Student: The target is ribosomal subunit interface protein: MTQIPTQVTFHGIRHSDVLEAEILERVAWLEQFYSRAIGCHVLVDVPHRHQRGARHVRVRVELTVPGGPPIVASHDPSLHASLKDSGEAAHHKESEVESVHRYAHVAIRETFDAARRRLQDFAREQRHATKTREAAL

The starting antibody Fv, numbered sequentially along each chain, is: VH: QVQLVQSGAEVKKPGASVKVSCKASGYTLTDYEINWMRQAPGQGLEWMGWILRNDDLTTYADKFQGRVTFTLDTSISTAYMELSRLRSDDTAVYYCARGSGLNPHAFAYWGQGTLVTVSS VL: DVVMTQSPLSLPVTLGQPASISCRSSQSLSVQGRIDSLHWYLQKPGQSPQLLIYLASKRASGVPDRFSGSGSGTDFTLKISRVEAEDVGVYYCMQLLHPPGTFGQGTKLEIK

The two are predicted to dock like this:
Amino acid sequence: MTQIPTQVTFHGIRHSDVLEAEILERVAWLEQFYSRAIGCHVLVDVPHRHQRGARHVRVRVELTVPGGPPIVASHDPSLHASLKDSGEAAHHKESEVESVHRYAHVAIRETFDAARRRLQDFAREQRHATKTREAAL
Amino acid sequence: QVQLVQSGAEVKKPGASVKVSCKASGYTLTDYEINWMRQAPGQGLEWMGWILRNDDLTTYADKFQGRVTFTLDTSISTAYMELSRLRSDDTAVYYCARGSGLNPHAFAYWGQGTLVTVSS
Amino acid sequence: DVVMTQSPLSLPVTLGQPASISCRSSQSLSVQGRIDSLHWYLQKPGQSPQLLIYLASKRASGVPDRFSGSGSGTDFTLKISRVEAEDVGVYYCMQLLHPPGTFGQGTKLEIK
């Protein structure tokens, strides 16, 4: 197996093969930016919905890398407020399940984009450190 | 509703460049990768690459590296594909496509296609 | 590059009869042994491609249940349980798990 060993955990929502598939393809996408990652854990957390209206989907990506602390990125819930003006009212009302999956997709994309930025920074720092050691002789 | 509308057909001479536009509506352009494909007359589909962000998240198939440039203009929700140093075998219908909301690499939304004809 | 090989390339079918299209990839499309990143499209005459099946077996929105996909790893099959006139066109399998994205050669389905 040539891919990063990945564990996907769902909390507050039933396991979803569709969301897991997107997550696994996003992990494969991250490998294009750094090929030496050791493991990945992704948490999709849908907290209790006792508050009307708001659908909170939290996503956390943790990458285990050689020679450094884990790289962690998570979805920022305040981003939903900045997207409030999308105006993408459904042609007809969504089911709760469809709504959660739509919000989960957005949260997954944003979290993996954040993970990608941090991974690229780490990879540049690691290459720079290697280059500096070689040059010091 | 998600819709991708492409610019019209173009006729070009060898050595010229072409820039095909893909206007997105029904979603925020930068939320999803735009993939570009082409299809020569009577032939199959060929993936050219994708873009999510200008100058940062852009991938070109090796075959097109050095000749193709993808860009976005987010102010008008439009993606562009520019192919330079055109040859007659670049004659094709060019498509933009976007993944589904559930899987980014399964292209659920396609532009109508843009025929580019390269002839002397 | 992952080579996607379809069979047959030409598929004449009698209306109401089943049809089966094979796709084989030169590398495994399995991800962690949990999903298979293989997608099927139909291009009807004069139209853009449309997504039929994603992740080997899942029907896209609006696709009739007479279409089904199966397979894993390197061997995949698209089946139509009962061919209708609107099913005419060229069928493509596709992967983007291992860039560059690659399509099969296409299978042209025609009504006899």

Tutor: All structures and changes in binding here are computed predictions, unconfirmed by experiment.

Student: The first round is light-chain Arg34Thr. The arginine forms a salt bridge with target Glu20, touches Leu24 and hydrogen-bonds to the Thr6 backbone. What happens?

Tutor: The edit is predicted to be deleterious. No reliable bound structure emerges, but a short, uncharged threonine probably cannot replace those interactions.

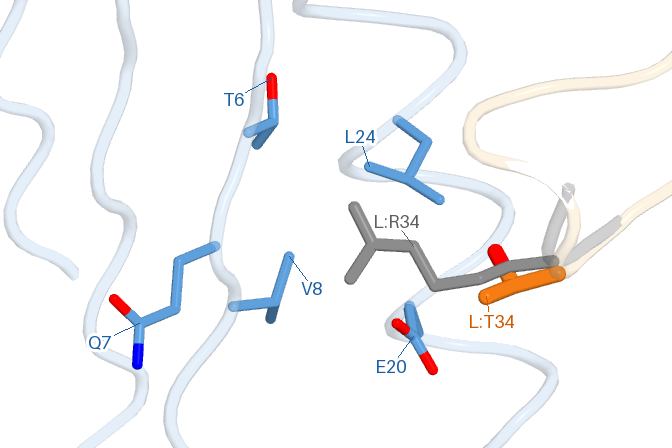
Light-chain Arg34Thr, with the old side chain gray, the new one orange, and target residues including Thr6, Glu20 and Leu24 blue. Only one of the repeated predictions is pictured each time, with dashes for its possible hydrogen bonds; the description keeps to bonds found in a majority of the models.

Student: What about heavy-chain Leu57Phe + Thr58Ala with light-chain Val31Ile? Leu57 touches target Trp29, Phe33 and Arg116, Thr58 has no stable contact, and Val31 meets target Leu24.

Tutor: The prediction is neutral. Phe57 keeps only Arg116, Ala58 stays uninvolved, and Ile31 adds target Glu25. Heavy-chain Asp56 loses its salt bridge to Arg116, and light-chain Arg34 leaves target Thr6 and Leu24. The contacts don't explain why these losses are tolerated.

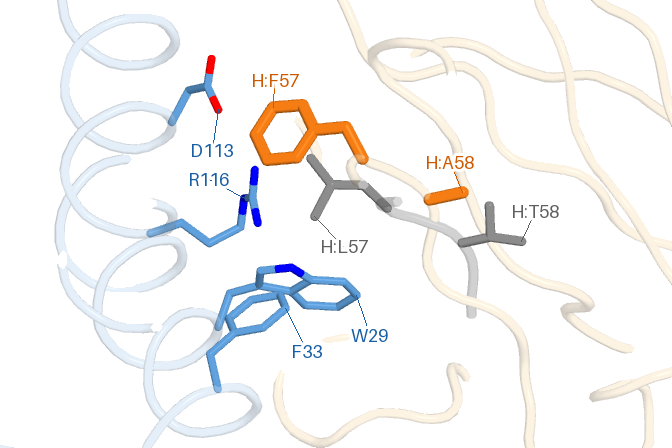
Heavy-chain Leu57Phe + Thr58Ala with target Trp29, Phe33 and Arg116.

Student: Next is heavy-chain Tyr32Leu with light-chain Gln32Tyr + Arg34His. The original tyrosine rests on target His105 and Arg109, the glutamine hydrogen-bonds to target Gln3 and Ile4, and the arginine holds target Thr6, Glu20 and Leu24.

Tutor: This combination is predicted to be deleterious, and its placement is uncertain. Losing Arg34 again may contribute, though the edits cannot be separated.

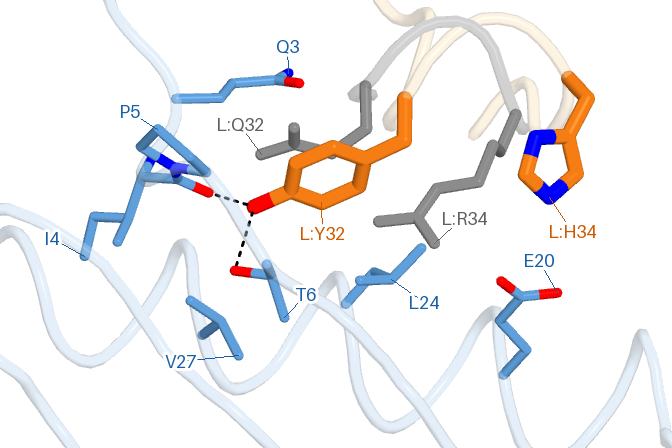
Light-chain Gln32Tyr + Arg34His with target Gln3, Ile4, Thr6 and Glu20.

Student: And heavy-chain Leu102Phe + light-chain Pro99His? Leu102 contacts target Val18, while Pro99 grazes target Gln32.

Tutor: They are predicted to be neutral. Phe102 keeps Val18 and adds target His101, while His99 remains marginal. Light-chain Gln32 gains target Leu24, but heavy-chain Tyr32 loses target Arg109, so the changes may cancel.

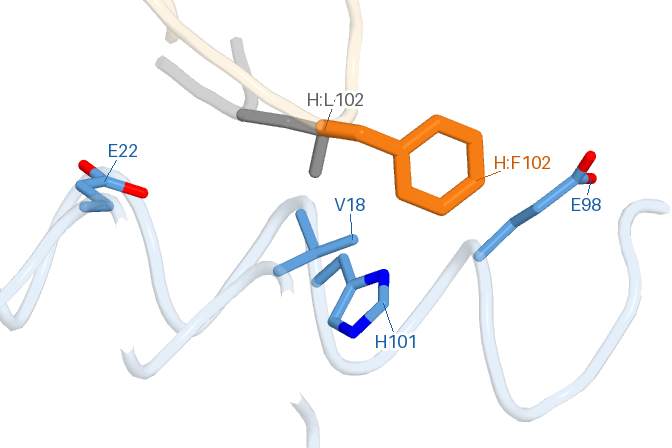
Heavy-chain Leu102Phe with target Val18 and His101.

Student: How does heavy-chain Leu102Tyr + Asn103Ser fare? In this CDR-H3 pair, Leu102 touches target Val18 and Asn103 hydrogen-bonds to target Glu25.

Tutor: It is predicted to be beneficial and becomes the incumbent, the design that later edits build on. Tyr102 keeps Val18, while Ser103 has no lasting contact. That doesn't explain the gain, and neither edit can take sole credit.

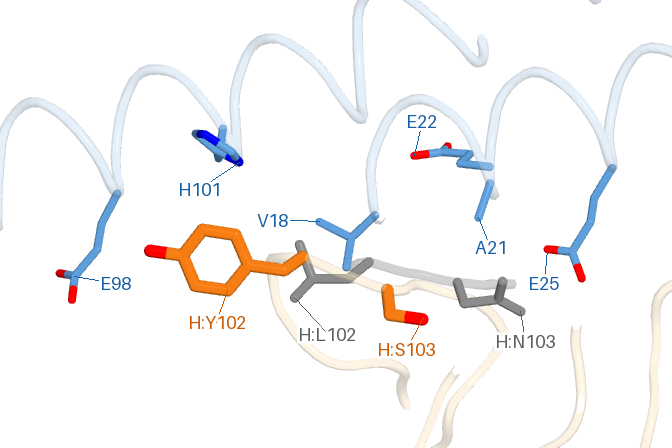
Heavy-chain Leu102Tyr + Asn103Ser with target Val18 and Glu25.

Student: Heavy-chain Glu33 forms a salt bridge with target Arg26. What does Glu33Phe do?

Tutor: Its predicted effect is deleterious. The antibody shifts, and Phe33 lies against target Trp29. Extra packing appears elsewhere, but apparently cannot make up for the lost charge pair.

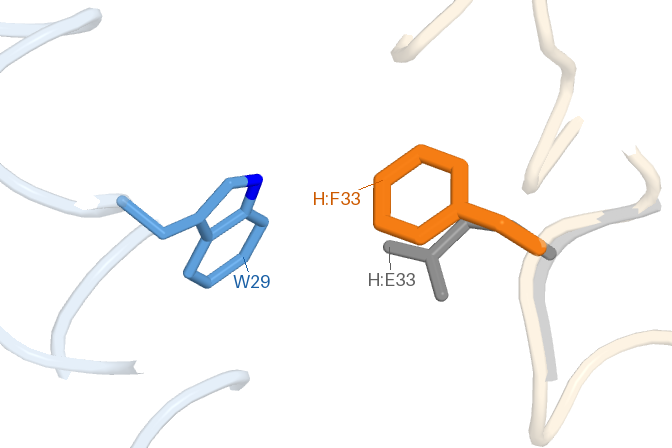
Heavy-chain Glu33Phe with target Trp29, the old binder overlaid on the new pose.

Student: In the incumbent, heavy-chain Leu57 sits against target Asp113. What about Leu57Asn?

Tutor: That is predicted to be neutral. Asn57 hydrogen-bonds to Asp113, perhaps an even trade because both polar groups must give up bonds to water.

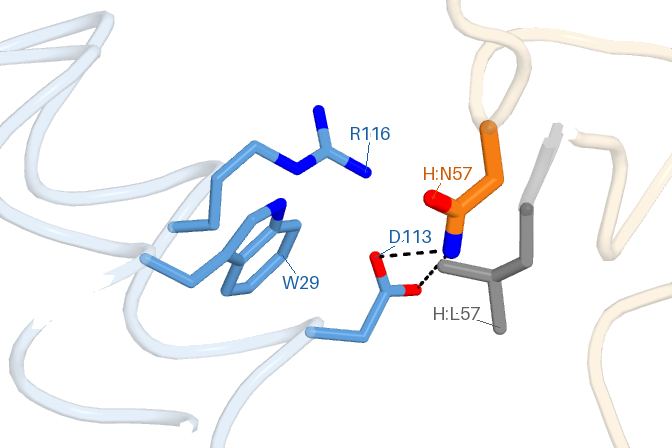
Heavy-chain Leu57Asn with target Asp113 and Arg116.

Student: Consider heavy-chain Leu52Gln with light-chain Val31His + Ser37His. Leu52 touches target Arg109, Val31 touches target Leu24, and Ser37 hydrogen-bonds to target Glu25.

Tutor: Together they are predicted to be deleterious. Gln52 only brushes target Trp29, while His31 keeps Leu24 and adds target Gln3, and His37 still bonds to Glu25. Lost packing or crowding by the histidines could be responsible.

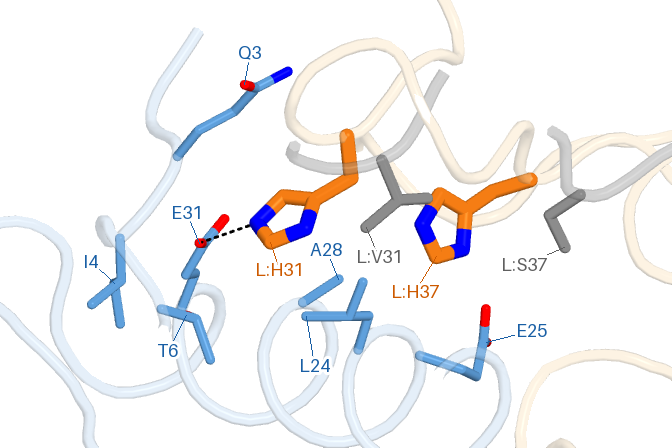
Light-chain Val31His + Ser37His with target Gln3, Leu24 and Glu25.

Student: What of heavy-chain Pro104Thr, where the proline rests on target Glu22?

Tutor: It comes out neutral in the prediction. Thr104 leans on target Arg26 instead, which suggests that the loop can do without proline's rigidity.

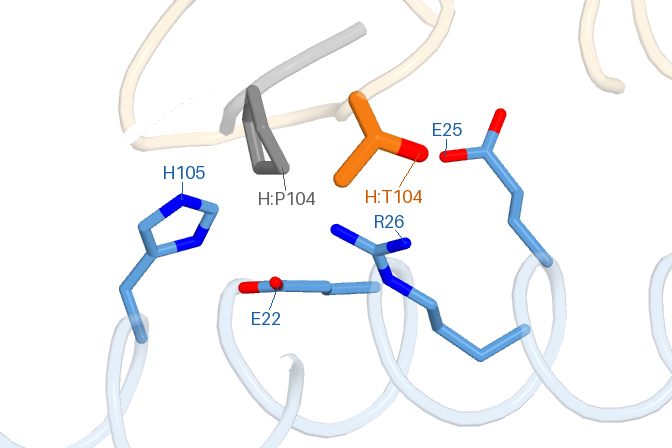
Heavy-chain Pro104Thr with target Glu22 and Arg26.

Student: Suppose heavy-chain Pro104Thr comes with light-chain Ile35Met + Leu96Trp. Pro104 touches target Glu22, Ile35 covers target Ala21 and Leu24, and Leu96 has no consistent partner.

Tutor: The set is predicted to be deleterious. Thr104 hydrogen-bonds to Glu22 and touches target His105, Met35 trades Leu24 for target Glu20, and Trp96 reaches target Trp29. Since Pro104Thr alone appears neutral, suspicion falls on the light-chain edits, whose different shapes may fit less well.

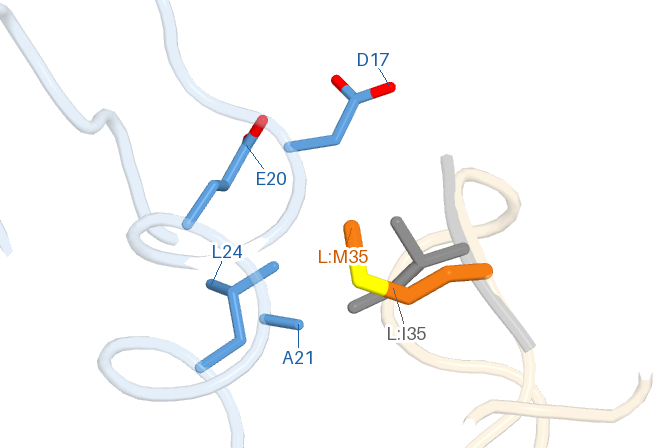
Light-chain Ile35Met with target Glu20, Ala21 and Leu24.

Student: How about heavy-chain Tyr32Phe + Leu57Asp with light-chain Lys58Phe? Tyr32 contacts target His105, Leu57 contacts target Asp113, and Lys58 holds nothing steadily.

Tutor: This round is predicted to be beneficial, and all three edits join the incumbent. The antibody shifts, and Phe32 meets target Ser86 and Arg109. Asp57 forms a salt bridge with target Arg116 and a hydrogen bond with Gln120, while Phe58 covers target Val18 and Ala21. Heavy-chain Glu33 and Asp56 lose their salt bridges to target Arg26 and Arg116, respectively. An acid beside an arginine and a ring on a nonpolar patch plausibly outweigh those losses, but no edit is isolated.

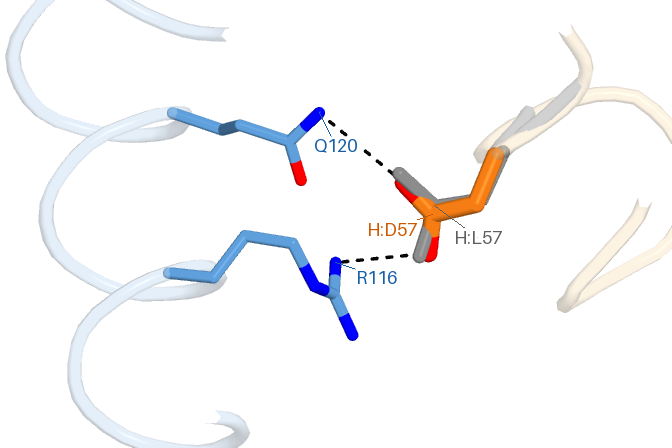
Heavy-chain Leu57Asp with target Arg116 and Gln120, the old binder overlaid on the new pose.

Student: Heavy-chain Glu33 now hydrogen-bonds to target Trp29, and heavy-chain Ser103 to target Glu25. What follows from Glu33Met + Ser103Pro?

Tutor: The pair is predicted to be strongly deleterious. Met33 lies against target Trp29 and Phe33, and Pro103 against Glu25. Both hydrogen bonds give way to packing, a likely cost even though light-chain Ser37 gains a bond to Glu25. Proline may also strain the loop.

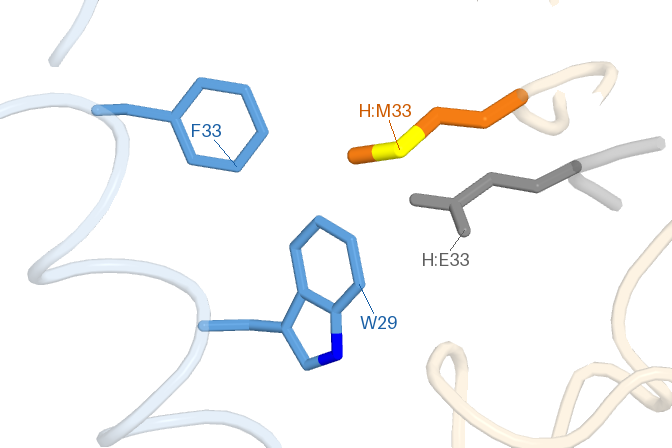
Heavy-chain Glu33Met with target Trp29 and Phe33.

Student: And heavy-chain Arg53Leu? That arginine sits near target Arg116 and Arg117, which are also positive.

Tutor: A neutral result is predicted. Leu53 just skims Arg116, while heavy-chain Leu52 and Pro104 pick up target Phe33 and Trp29, respectively. Perhaps the repulsion costs little to begin with.

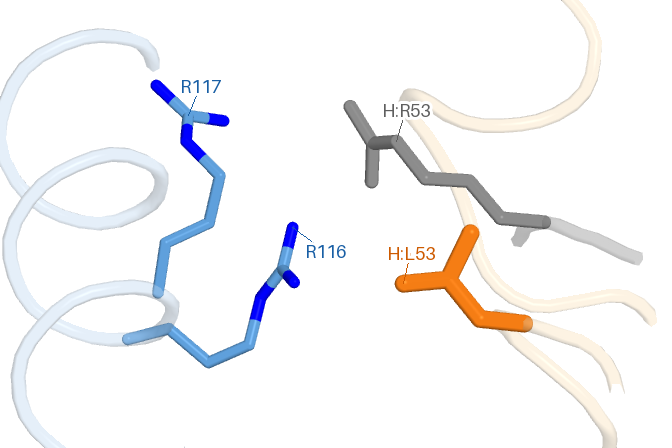
Heavy-chain Arg53Leu with target Arg116 and Arg117.

Student: Take heavy-chain Tyr27Asn with light-chain Ser30Tyr + Ile35Leu. Tyr27 grazes target Asp85, the Ser30 backbone hydrogen-bonds to target Gln3, and Ile35 touches target Ala21, Leu24 and Glu25.

Tutor: The prediction is strongly deleterious. With no dependable bound structure, the cause is unclear, though altered loop shapes or disturbed packing at position 35 are possible.

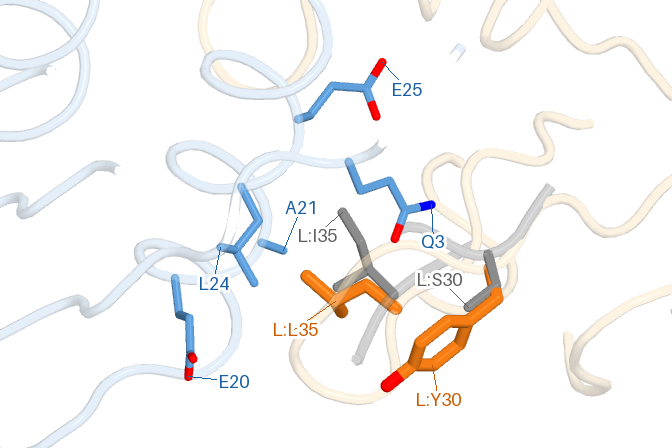
Light-chain Ser30Tyr + Ile35Leu with target Gln3, Ala21, Leu24 and Glu25.

Student: What does heavy-chain His105Leu do? The histidine makes only glancing contact with target Glu25, Trp29 and Gln32.

Tutor: It is predicted to be beneficial and is carried forward. Leu105 settles against Glu25 and Trp29, and a nonpolar side chain probably suits the tryptophan ring better. Heavy-chain Glu33 also swaps its Trp29 bond for a salt bridge with target Arg116, and light-chain Ser37 bonds to Glu25.

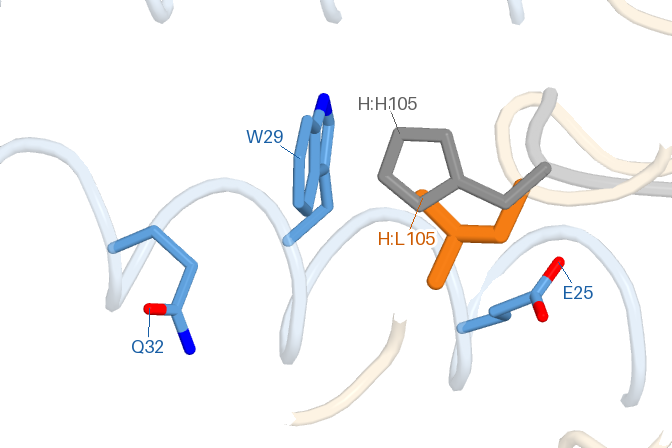
Heavy-chain His105Leu with target Glu25, Trp29 and Gln32.

Student: Which design is best overall?

Tutor: This incumbent, with heavy-chain Tyr32Phe + Leu57Asp + Leu102Tyr + Asn103Ser + His105Leu and light-chain Lys58Phe. Together these edits are predicted to be strongly beneficial relative to the start, with moderate confidence in the modelled interface. Its sequence is: VH: QVQLVQSGAEVKKPGASVKVSCKASGYTLTDFEINWMRQAPGQGLEWMGWILRNDDDTTYADKFQGRVTFTLDTSISTAYMELSRLRSDDTAVYYCARGSGYSPLAFAYWGQGTLVTVSS VL: DVVMTQSPLSLPVTLGQPASISCRSSQSLSVQGRIDSLHWYLQKPGQSPQLLIYLASFRASGVPDRFSGSGSGTDFTLKISRVEAEDVGVYYCMQLLHPPGTFGQGTKLEIK

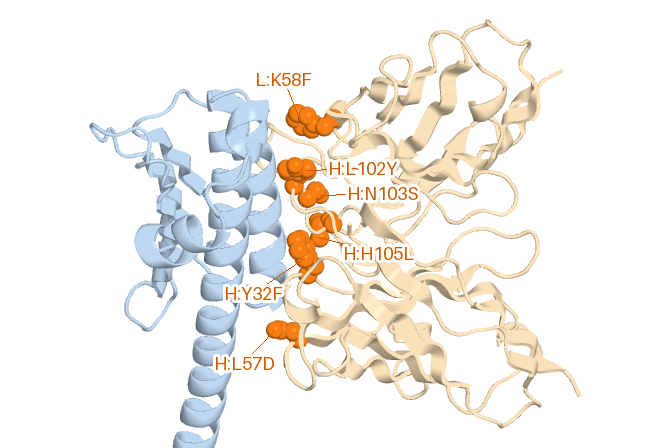
The final complex, with the target pale blue, the binder pale orange and side chains that differ from the start as orange spheres.

Student: So what does this target want from a binder?

Tutor: The predictions favor nonpolar cover for the helical surface formed by target Val18, Ala21, Leu24, Trp29 and Phe33. Light-chain Val31, Ile35, Leu55 and Phe58 supply it, along with heavy-chain Trp50 and Leu105.

Around that surface they favor polar partners: light-chain Arg34 for target Glu20, serines at light-chain 37 and heavy-chain 103 for target Glu25, and hydrogen bonds from light-chain 30 and 32 to the target's Gln3 and Ile4 segment. Acids at heavy-chain 33, 56 and 57 suit target Arg116, Arg124 and Gln120, respectively, although position 57 tolerates other side chains.

They disfavor replacing light-chain Arg34 or making heavy-chain Glu33 hydrophobic, even when that adds packing. Changing light-chain Ile35 also looks risky, though that evidence comes only from combined edits.